# Minibinder mutations against a Lysinibacillus EF-hand domain-containing protein

The binder covers a stretch of target loops bearing aromatic and acidic side chains, along with one face of a neighboring helix. The target is an EF-hand domain-containing protein from Lysinibacillus, possibly a single domain of it.

Target sequence: MRLTKGISGFDSDHLIEQDMRSFQSMVYHLVTSEQRAKALQFINQPHFVYMQAVIQLEDERLTILHHRLMPYIAFAKFDEDRSRFLTKDHLHKYFPMRKCLTADTLNTLLTRDKELHSLSEVEWKYISHFDSKTLGDVIFNYWD

Starting 94-residue binder: SIKLEKIFLIGFLRSLGKSLRKYFRGNEDIFASFQRELYEHLLRKIDRGEKLDAEESREYARELAERLGQPFTDEMAEIFLEKMREHRAIVESN

Here is the predicted structure of the unmutated complex.
């Protein structure tokens, strides 16, 4: 998977904002359509490169991430110290005209020749400083 | 440049949550509002051509302590200062 310059949210002025109201509507449709589901929280901080929807789905709490600058969706479980990406194929139907990224894709190790070629100098500095390992670490970064 | 300063601001703010969690635990809404307001305030300074000054970091820490109803401490101030310096160095490294 080839990464677009600015995907980390740094040096991203050339990218067009994704429709976050549409994302919220898709999440509400999901929780009204699935059994024992509800939206718990939407987290929309302007300095993060994604919006978060925390939902309850049956007995599982799930975080859905929508990238601000690319039509990318991820499914995750955010624990205290680490996020863990999930594959939720049966939920992809709720996100038309989006690309739902799988856990296997997001856990793919970075290589300089393929994934990182197009990134800006500052994006490289952050990846190097935080020793980022995977596509998910860059796409849905929270470098802290 | 204004571009690099905005990158610095974003990196600095992203880094505060983990370092400050022990202070805002249970008051996550207060911390989130603080970060949003600080982001908007500092972005306006950058848009006016101002360069953010790490010595102002004590003021940001004091504001957070006040919103949380906690005493302002040198430990809190040092966290803000350290993070501003770290992200400035990342953005400006050669």
């Amino acid at each position: 998977m080839r990464l677009t310059k600015g995907i980390s949210g740094f040096d991203s002025d050339h990218l067009i904002e994704q429709d976050m109201r549409s994302f919220q509507s898709m999440v509400y449709h999901l929780v009204t359509s699935e059994q024992r589901a509800k939206a718990l929280q939407f987290i929309n901080q302007p300095h993060f490169v994604y919006m978060q929807a925390v939902i309850q789905l049956e007995d599982e709490r799930l975080t859905i991430l929508h990238h601000r600058l690319m039509p990318y969706i991820a499914f995750a479980k955010f624990d205290e110290d680490r996020s863990r990406f999930l594959t939720k194929d049966h939920l992809h139907k709720y996100f038309p005209m989006r690309k739902c990224l799988t856990a296997d894709t997001l856990n793919t190790l970075l290589t300089r020749d393929k994934e990182l070629h197009s990134l800006s100098e500052v994006e490289w500095k952050y990846i190097s400083h935080f020793d980022s390992k995977t596509l998910g670490d860059v796409i849905f970064n929270y470098w802290d | 440049s204004i571009k690099l300063e905005k990158i610095f601001l974003i990196g600095f703010l992203r880094s505060l949550g983990k370092s400050l969690r022990k202070y805002f635990r249970g008051n996550e809404d207060i911390f989130a509002s603080f970060q949003r307001e600080l982001y908007e305030h500092l972005l306006r300074k950058i848009d006016r051509g101002e360069k953010l000054d790490a010595e102002e970091s004590r003021e940001y820490a004091r504001e957070l302590a006040e919103r949380l109803g906690q005493p302002f401490t040198d430990e809190m101030a040092e966290i803000f200062l350290e993070k501003m310096r770290e992200h400035r160095a990342i953005v400006e490294s050669n």

Binder helix 1 runs past target F10, H47 and D144, helix 2 meets target P46 and H47, and helix 4 lies against the target helix from K125 to F130. All structures and effects on binding are computed from predicted interfaces, not measured. Each mutant is built on and compared with the reference, the best design so far.

## 1. L13Y/R14Y/K18R

L13Y/R14Y/K18R is predicted to bind far more weakly than the reference, here the starting design. In helix 1, R14 hydrogen-bonds to target N141 and the backbone of S8 and H47. Y14 keeps only the H47 bond, a likely cost, although Y13 still packs on H47 and R18 adds contact with target Y142.

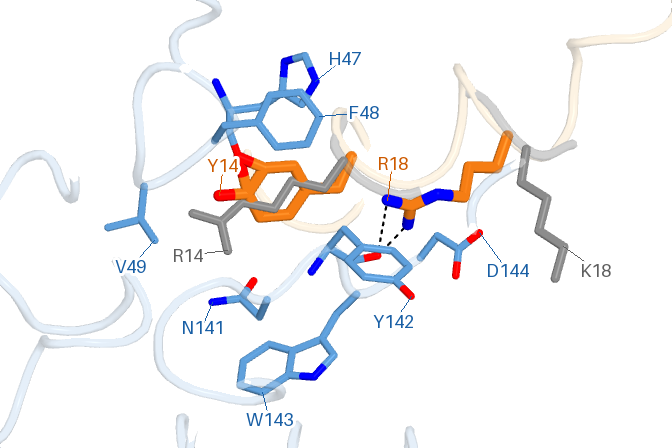
Binder R14Y/K18R near target H47, F48, N141 and D144, with old side chains gray, new ones orange and target residues blue. The close-ups each come from a single predicted structure, whose polar contacts are dashed; only those that persist from model to model count as bonds in the text.

## 2. I7V/S15G/K18S/I90L

The model gives I7V/S15G/K18S/I90L severely impaired binding, with no reliable placement on the target. In the reference, I7 packs on target F10 and V122, and I90, in helix 4, on K125, Y126, H129 and F130. Reshaping both may loosen the fit, and glycine may destabilize helix 1.

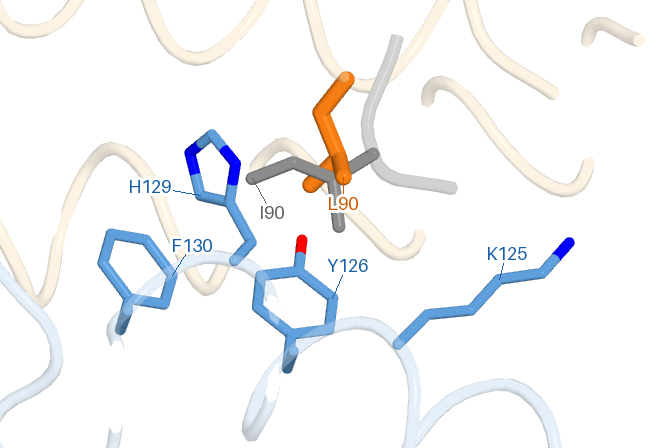
Binder I90L beside target K125, Y126, H129 and F130.

## 3. L13M/R14P/E86M/S93H

With L13M/R14P/E86M/S93H in place, predicted binding falls far below the reference, and the docking is uncertain. Proline removes the R14 side-chain hydrogen bonds and probably distorts helix 1. Methionine cannot reproduce the bond from E86 to target H129.

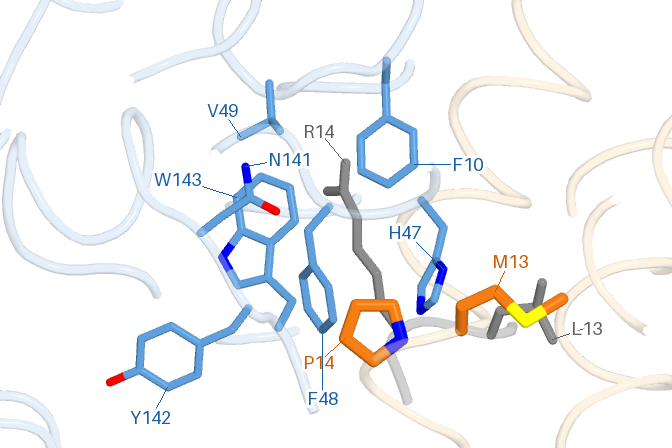
Binder R14P/L13M, overlaid on the earlier pose, near target F10, H47, F48 and N141.

## 4. R36Y/Y39S/I90F/S93Y

R36Y/Y39S/I90F/S93Y makes predicted binding much weaker, leaving no dependable pose. Serine is probably too small to replace Y39, which rests on target P46 and H47 from helix 2. The new rings at binder 90 and 93 may crowd the target helix.

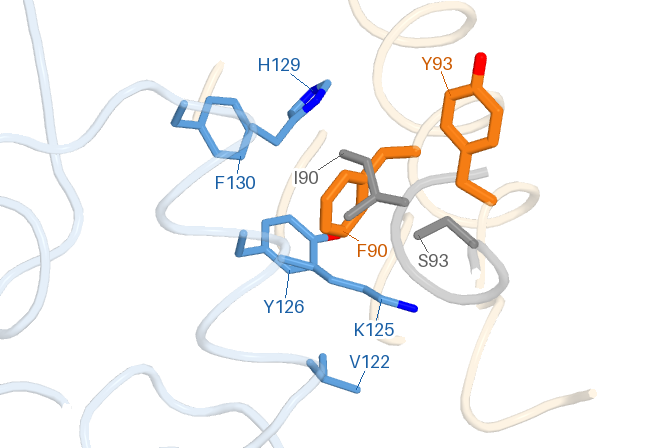
Binder I90F/S93Y beside target K125, Y126, H129 and F130.

## 5. K18R/Y39L/I90K

K18R/Y39L/I90K is expected to bind far more weakly than the reference, and its position is unresolved. Y39L removes the ring against target P46 and H47. I90K puts a charge on a largely aromatic patch near target K125, plausibly a poor match.

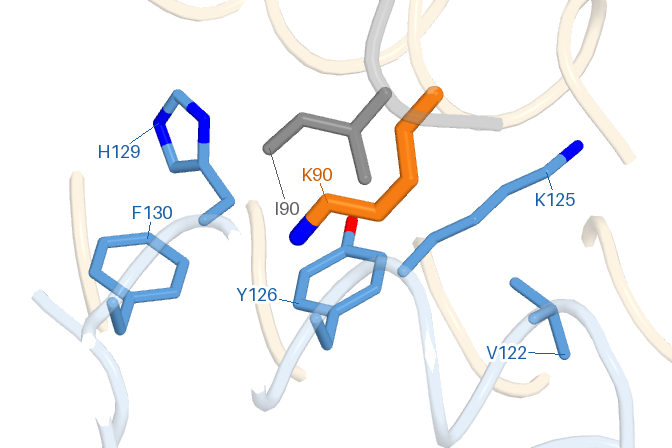
Binder I90K, overlaid on the earlier pose, beside target K125, Y126, H129 and F130.

## 6. K3I/K18A/R36K/E86R

Modelled binding for K3I/K18A/R36K/E86R is impaired. I3 loses the salt bridge from K3 to target D11, the clearest change. A18 still touches target D144, while R86 keeps a hydrogen bond to H129 and also reaches F130.

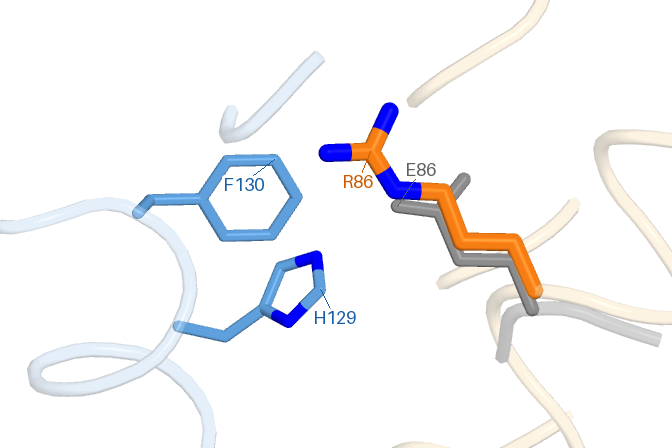
Binder E86R beside target H129 and F130.

## 7. I10V/R36H/I90L

With I10V/R36H/I90L, the binder is predicted to underperform the reference badly, without a trustworthy pose. Valine shortens a side chain that packs on target F10 and H47, and leucine shifts the branch point at binder 90. Both could impair packing, whereas R36 only grazes the target.

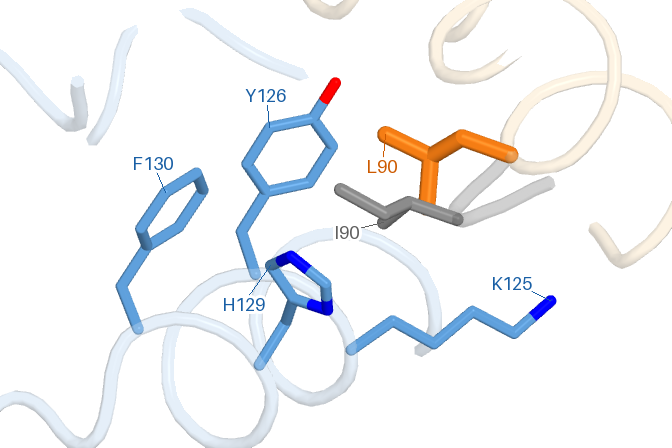
Binder I90L, overlaid on the earlier pose, beside target K125, Y126, H129 and F130.

## 8. I7M/R14Y/S15Y

I7M/R14Y/S15Y greatly weakens computed binding, and no convincing complex emerges. Tyrosine again replaces the arginine that links target S8, H47 and N141. A second ring at binder 15, where serine only skims target W143 and D144, may add crowding.

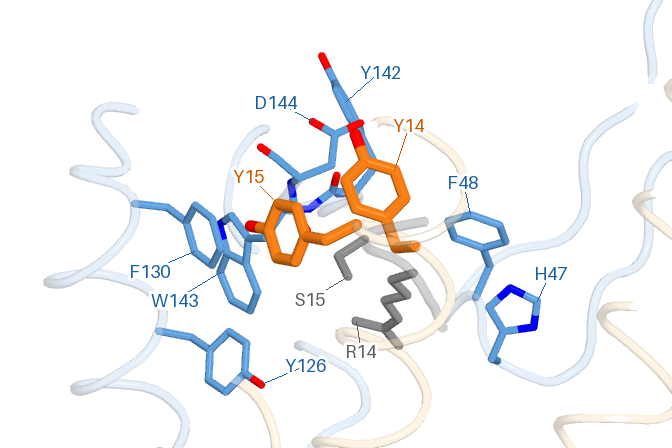
Binder R14Y/S15Y, overlaid on the earlier pose, near target H47, F48, W143 and D144.

## 9. K3R/R14E/S93Q

K3R/R14E/S93Q is modelled as binding far more weakly than the reference, with uncertain placement. K3R keeps the positive charge that faces target D11. R14E is the likelier cause, since glutamate cannot donate arginine's hydrogen bonds and brings negative charge toward backbone carbonyls.

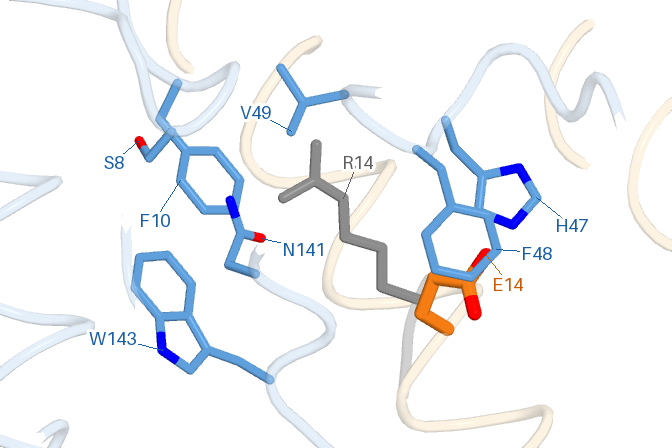
Binder R14E, overlaid on the earlier pose, near target S8, H47, F48 and N141.

## 10. L13M/R21M/Q35E/K45R

The prediction for L13M/R21M/Q35E/K45R is improved binding. In helix 2, Q35 only packs on target H47, whereas E35 also hydrogen-bonds to it, a natural pairing of carboxylate and histidine. M13 keeps its H47 packing, and M21 and R45 make no lasting contact. The new bond may explain the gain, though it is not isolated. All four mutations enter the reference.

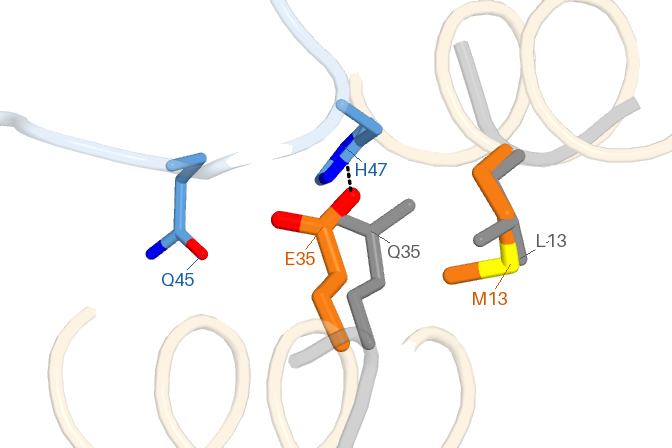
Binder Q35E/L13M beside target Q45 and H47.

## 11. G11I/Y39H/E86Y/I90W

With G11I/Y39H/E86Y/I90W, predicted binding drops far below the new reference, and the pose is unreliable. G11 sits near target F10 and Y126, possibly leaving little room for isoleucine. Y86 and W90 add bulk where the reference meets target H129.

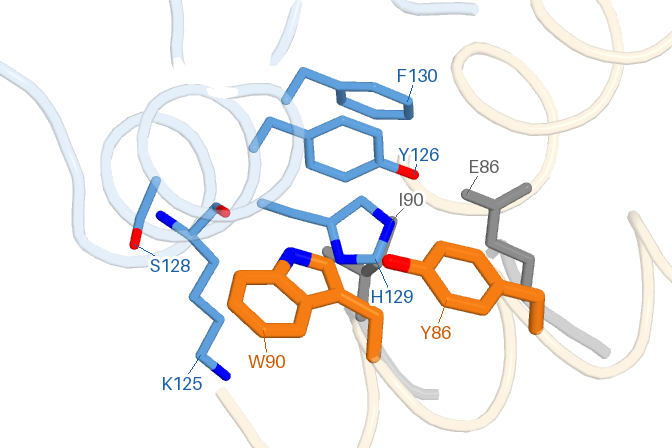
Binder I90W/E86Y, overlaid on the earlier pose, beside target K125, Y126, H129 and F130.

## 12. I7V/S19G/I90L/S93T

I7V/S19G/I90L/S93T makes predicted binding weaker. V7 keeps target F10 but loses V122, and L90 keeps Y126 and H129 but loses K125 and F130. T93 preserves the backbone hydrogen bond to K125. The thinner packing suggests that isoleucine's shape matters at binder 7, 90 or both.

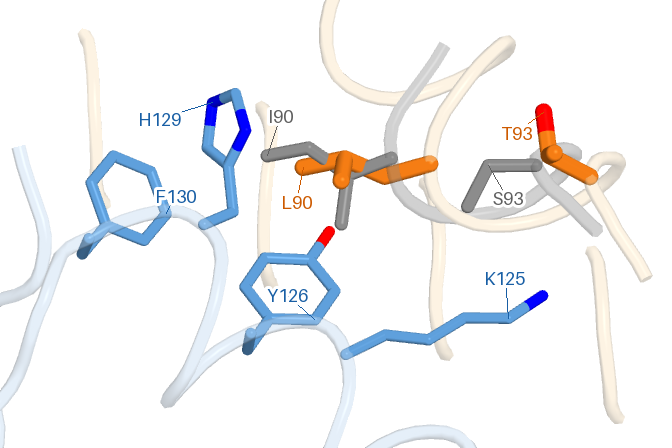
Binder I90L/S93T beside target K125, Y126, H129 and F130.

## 13. M21R/A32Q/A54P/A89D

M21R/A32Q/A54P/A89D is expected to bind about as strongly as the reference. Q32, in helix 2, keeps alanine's backbone hydrogen bond to target Q45 and adds packing there. The other positions have no stable target contact before or after. The reference stays.

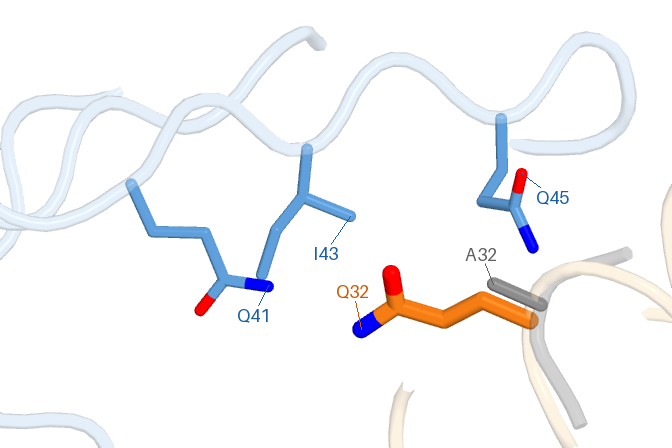
Binder A32Q near target Q41, I43 and Q45.

## 14. I10L/A32R/Y39F

Computed binding for I10L/A32R/Y39F is improved. In the reference, I10 packs only on target F10, while L10 also reaches H47. The long R32 side chain lies on target I43 and Q45, with the backbone bond intact. F39 keeps the packing on P46 and H47, so tyrosine's hydroxyl seems dispensable. Unmutated binder R25 gains a salt bridge to target E80. The contributions cannot be separated, and all three mutations join the reference.

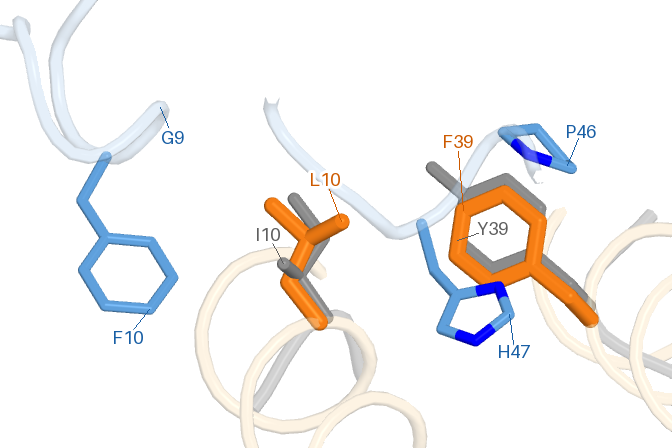
Binder I10L/Y39F beside target G9, F10, P46 and H47.

## 15. K3E/S15E/R36D/E86R

With K3E/S15E/R36D/E86R, the binder is predicted to fall far short of the reference. E3 loses the salt bridge to target D11, which presumably repels it. D36 bonds to target Q45 instead of the N44 backbone, and E15 reaches H129 and F130. Binder R32 loses its Q45 backbone bond and I90 loses F130, suggesting a shifted fit.

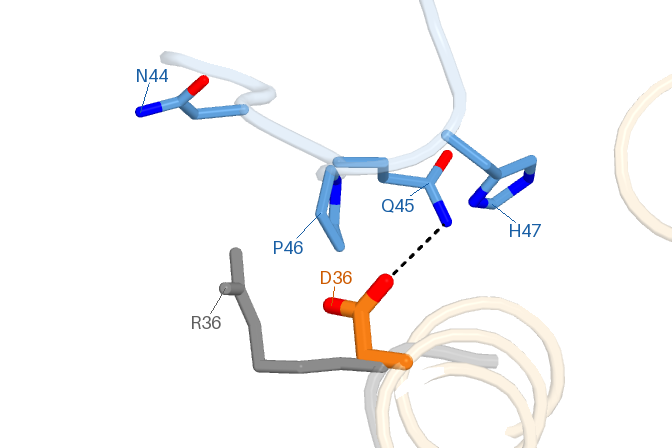
Binder R36D near target N44, Q45, P46 and H47.

## 16. R14M/K18Y/E35R

R14M/K18Y/E35R makes modelled binding much weaker, with no credible docking. Methionine is long like R14 but lacks its hydrogen-bond donors. E35R reverses the charge that bonds to target Q45 and H47, and K18Y removes a positive charge beside D144.

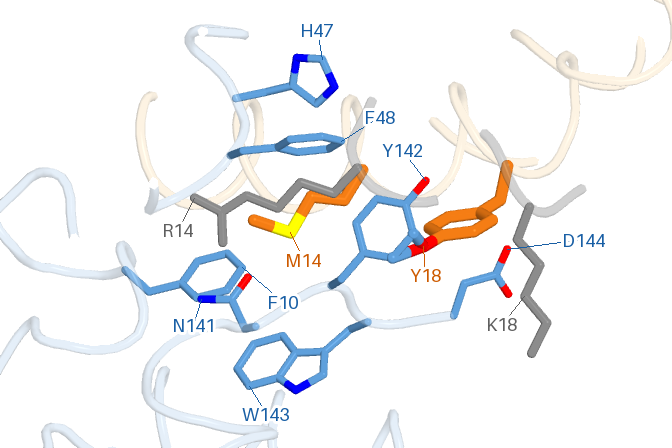
Binder R14M/K18Y near target H47, F48, N141 and D144.

## 17. M13F/R25T/E86Q/I90A

M13F/R25T/E86Q/I90A is predicted to bind far more weakly than the reference, and its pose is doubtful. Alanine probably leaves a gap where I90 meets the target helix. Threonine in the loop at binder 25 cannot form a salt bridge with target E80.

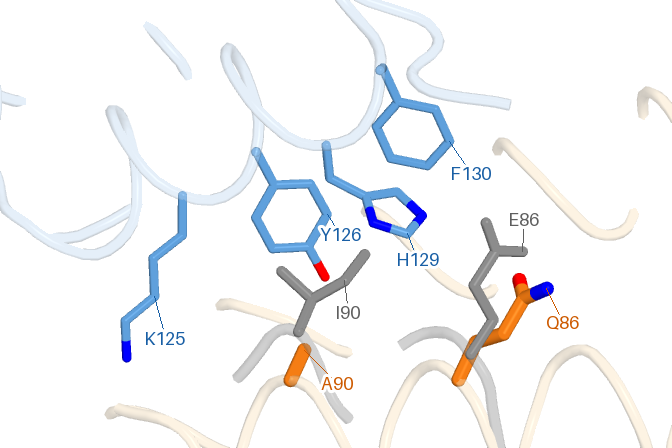
Binder I90A/E86Q, overlaid on the earlier pose, beside target K125, Y126, H129 and F130.

## 18. K18R/R25K/R32G/E35K

The model gives K18R/R25K/R32G/E35K greatly impaired binding. K25 loses target E80 despite keeping its charge, G32 gives up packing on I43 and Q45, and K35 bonds to H47 but not Q45. R18 only brushes target D144, although binder G17 gains a backbone bond there. The losses probably add up.

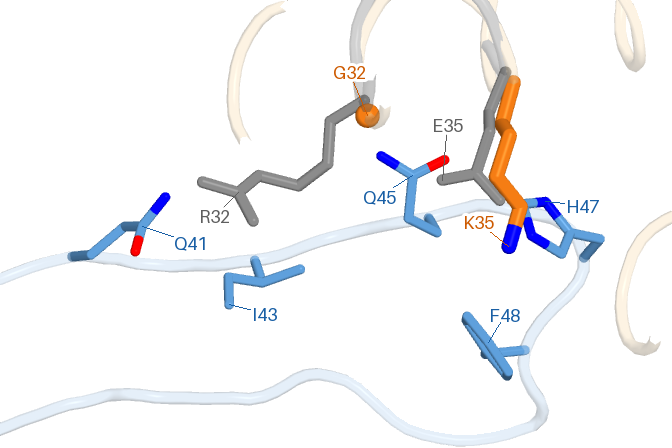
Binder E35K/R32G near target I43, Q45 and H47.

## 19. R25Y/R36G/V91E/S93I

With R25Y/R36G/V91E/S93I, expected binding is far below the reference, and placement is uncertain. The mutations remove the side chains that pair with target E80 and the N44 backbone. They also alter the binder's tail near target K125, so no single cause stands out.

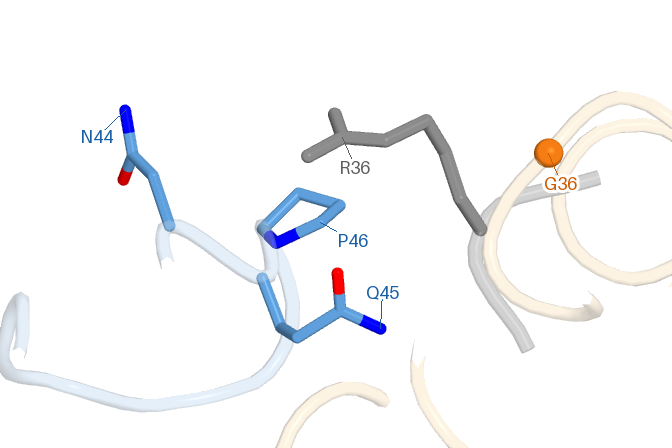
Binder R36G, overlaid on the earlier pose, near target N44, Q45 and P46.

## What the predictions favor

The best design is mutant 14, carrying I10L/L13M/R21M/A32R/Q35E/Y39F/K45R. It has a confidently modelled interface and is predicted to bind far better than the start.

Final sequence: SIKLEKIFLLGFMRSLGKSLMKYFRGNEDIFRSFERELFEHLLRRIDRGEKLDAEESREYARELAERLGQPFTDEMAEIFLEKMREHRAIVESN

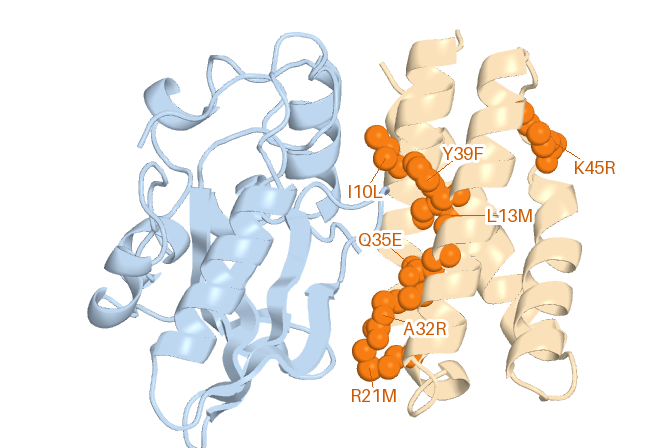
The final complex, with the target pale blue, the binder pale orange and side chains that differ from the start as orange spheres.

Every mutant changes several positions, so these preferences are inferences. The predictions favor surrounding target H47 with nonpolar binder L10, M13 and F39, plus a carboxylate at 35. Binder R14 supplies hydrogen bonds to target S8, H47 and N141. Isoleucine suits binder 7, against target F10 and V122, and binder 90, against the target helix, where E86 and H87 bond to H129 and Y126. Every mutant replacing R14 or I90 scores worse.

Around the rim, the predictions favor binder K3, K18 and R25 facing target D11, D144 and E80, with long arginines at 32 and 36 along target I43 to Q45. They argue against reversing the charges at binder 3, 14 or 35, shrinking the hydrophobic contacts, placing glycine or proline in the contacting helices, and putting large rings at 14 or 90.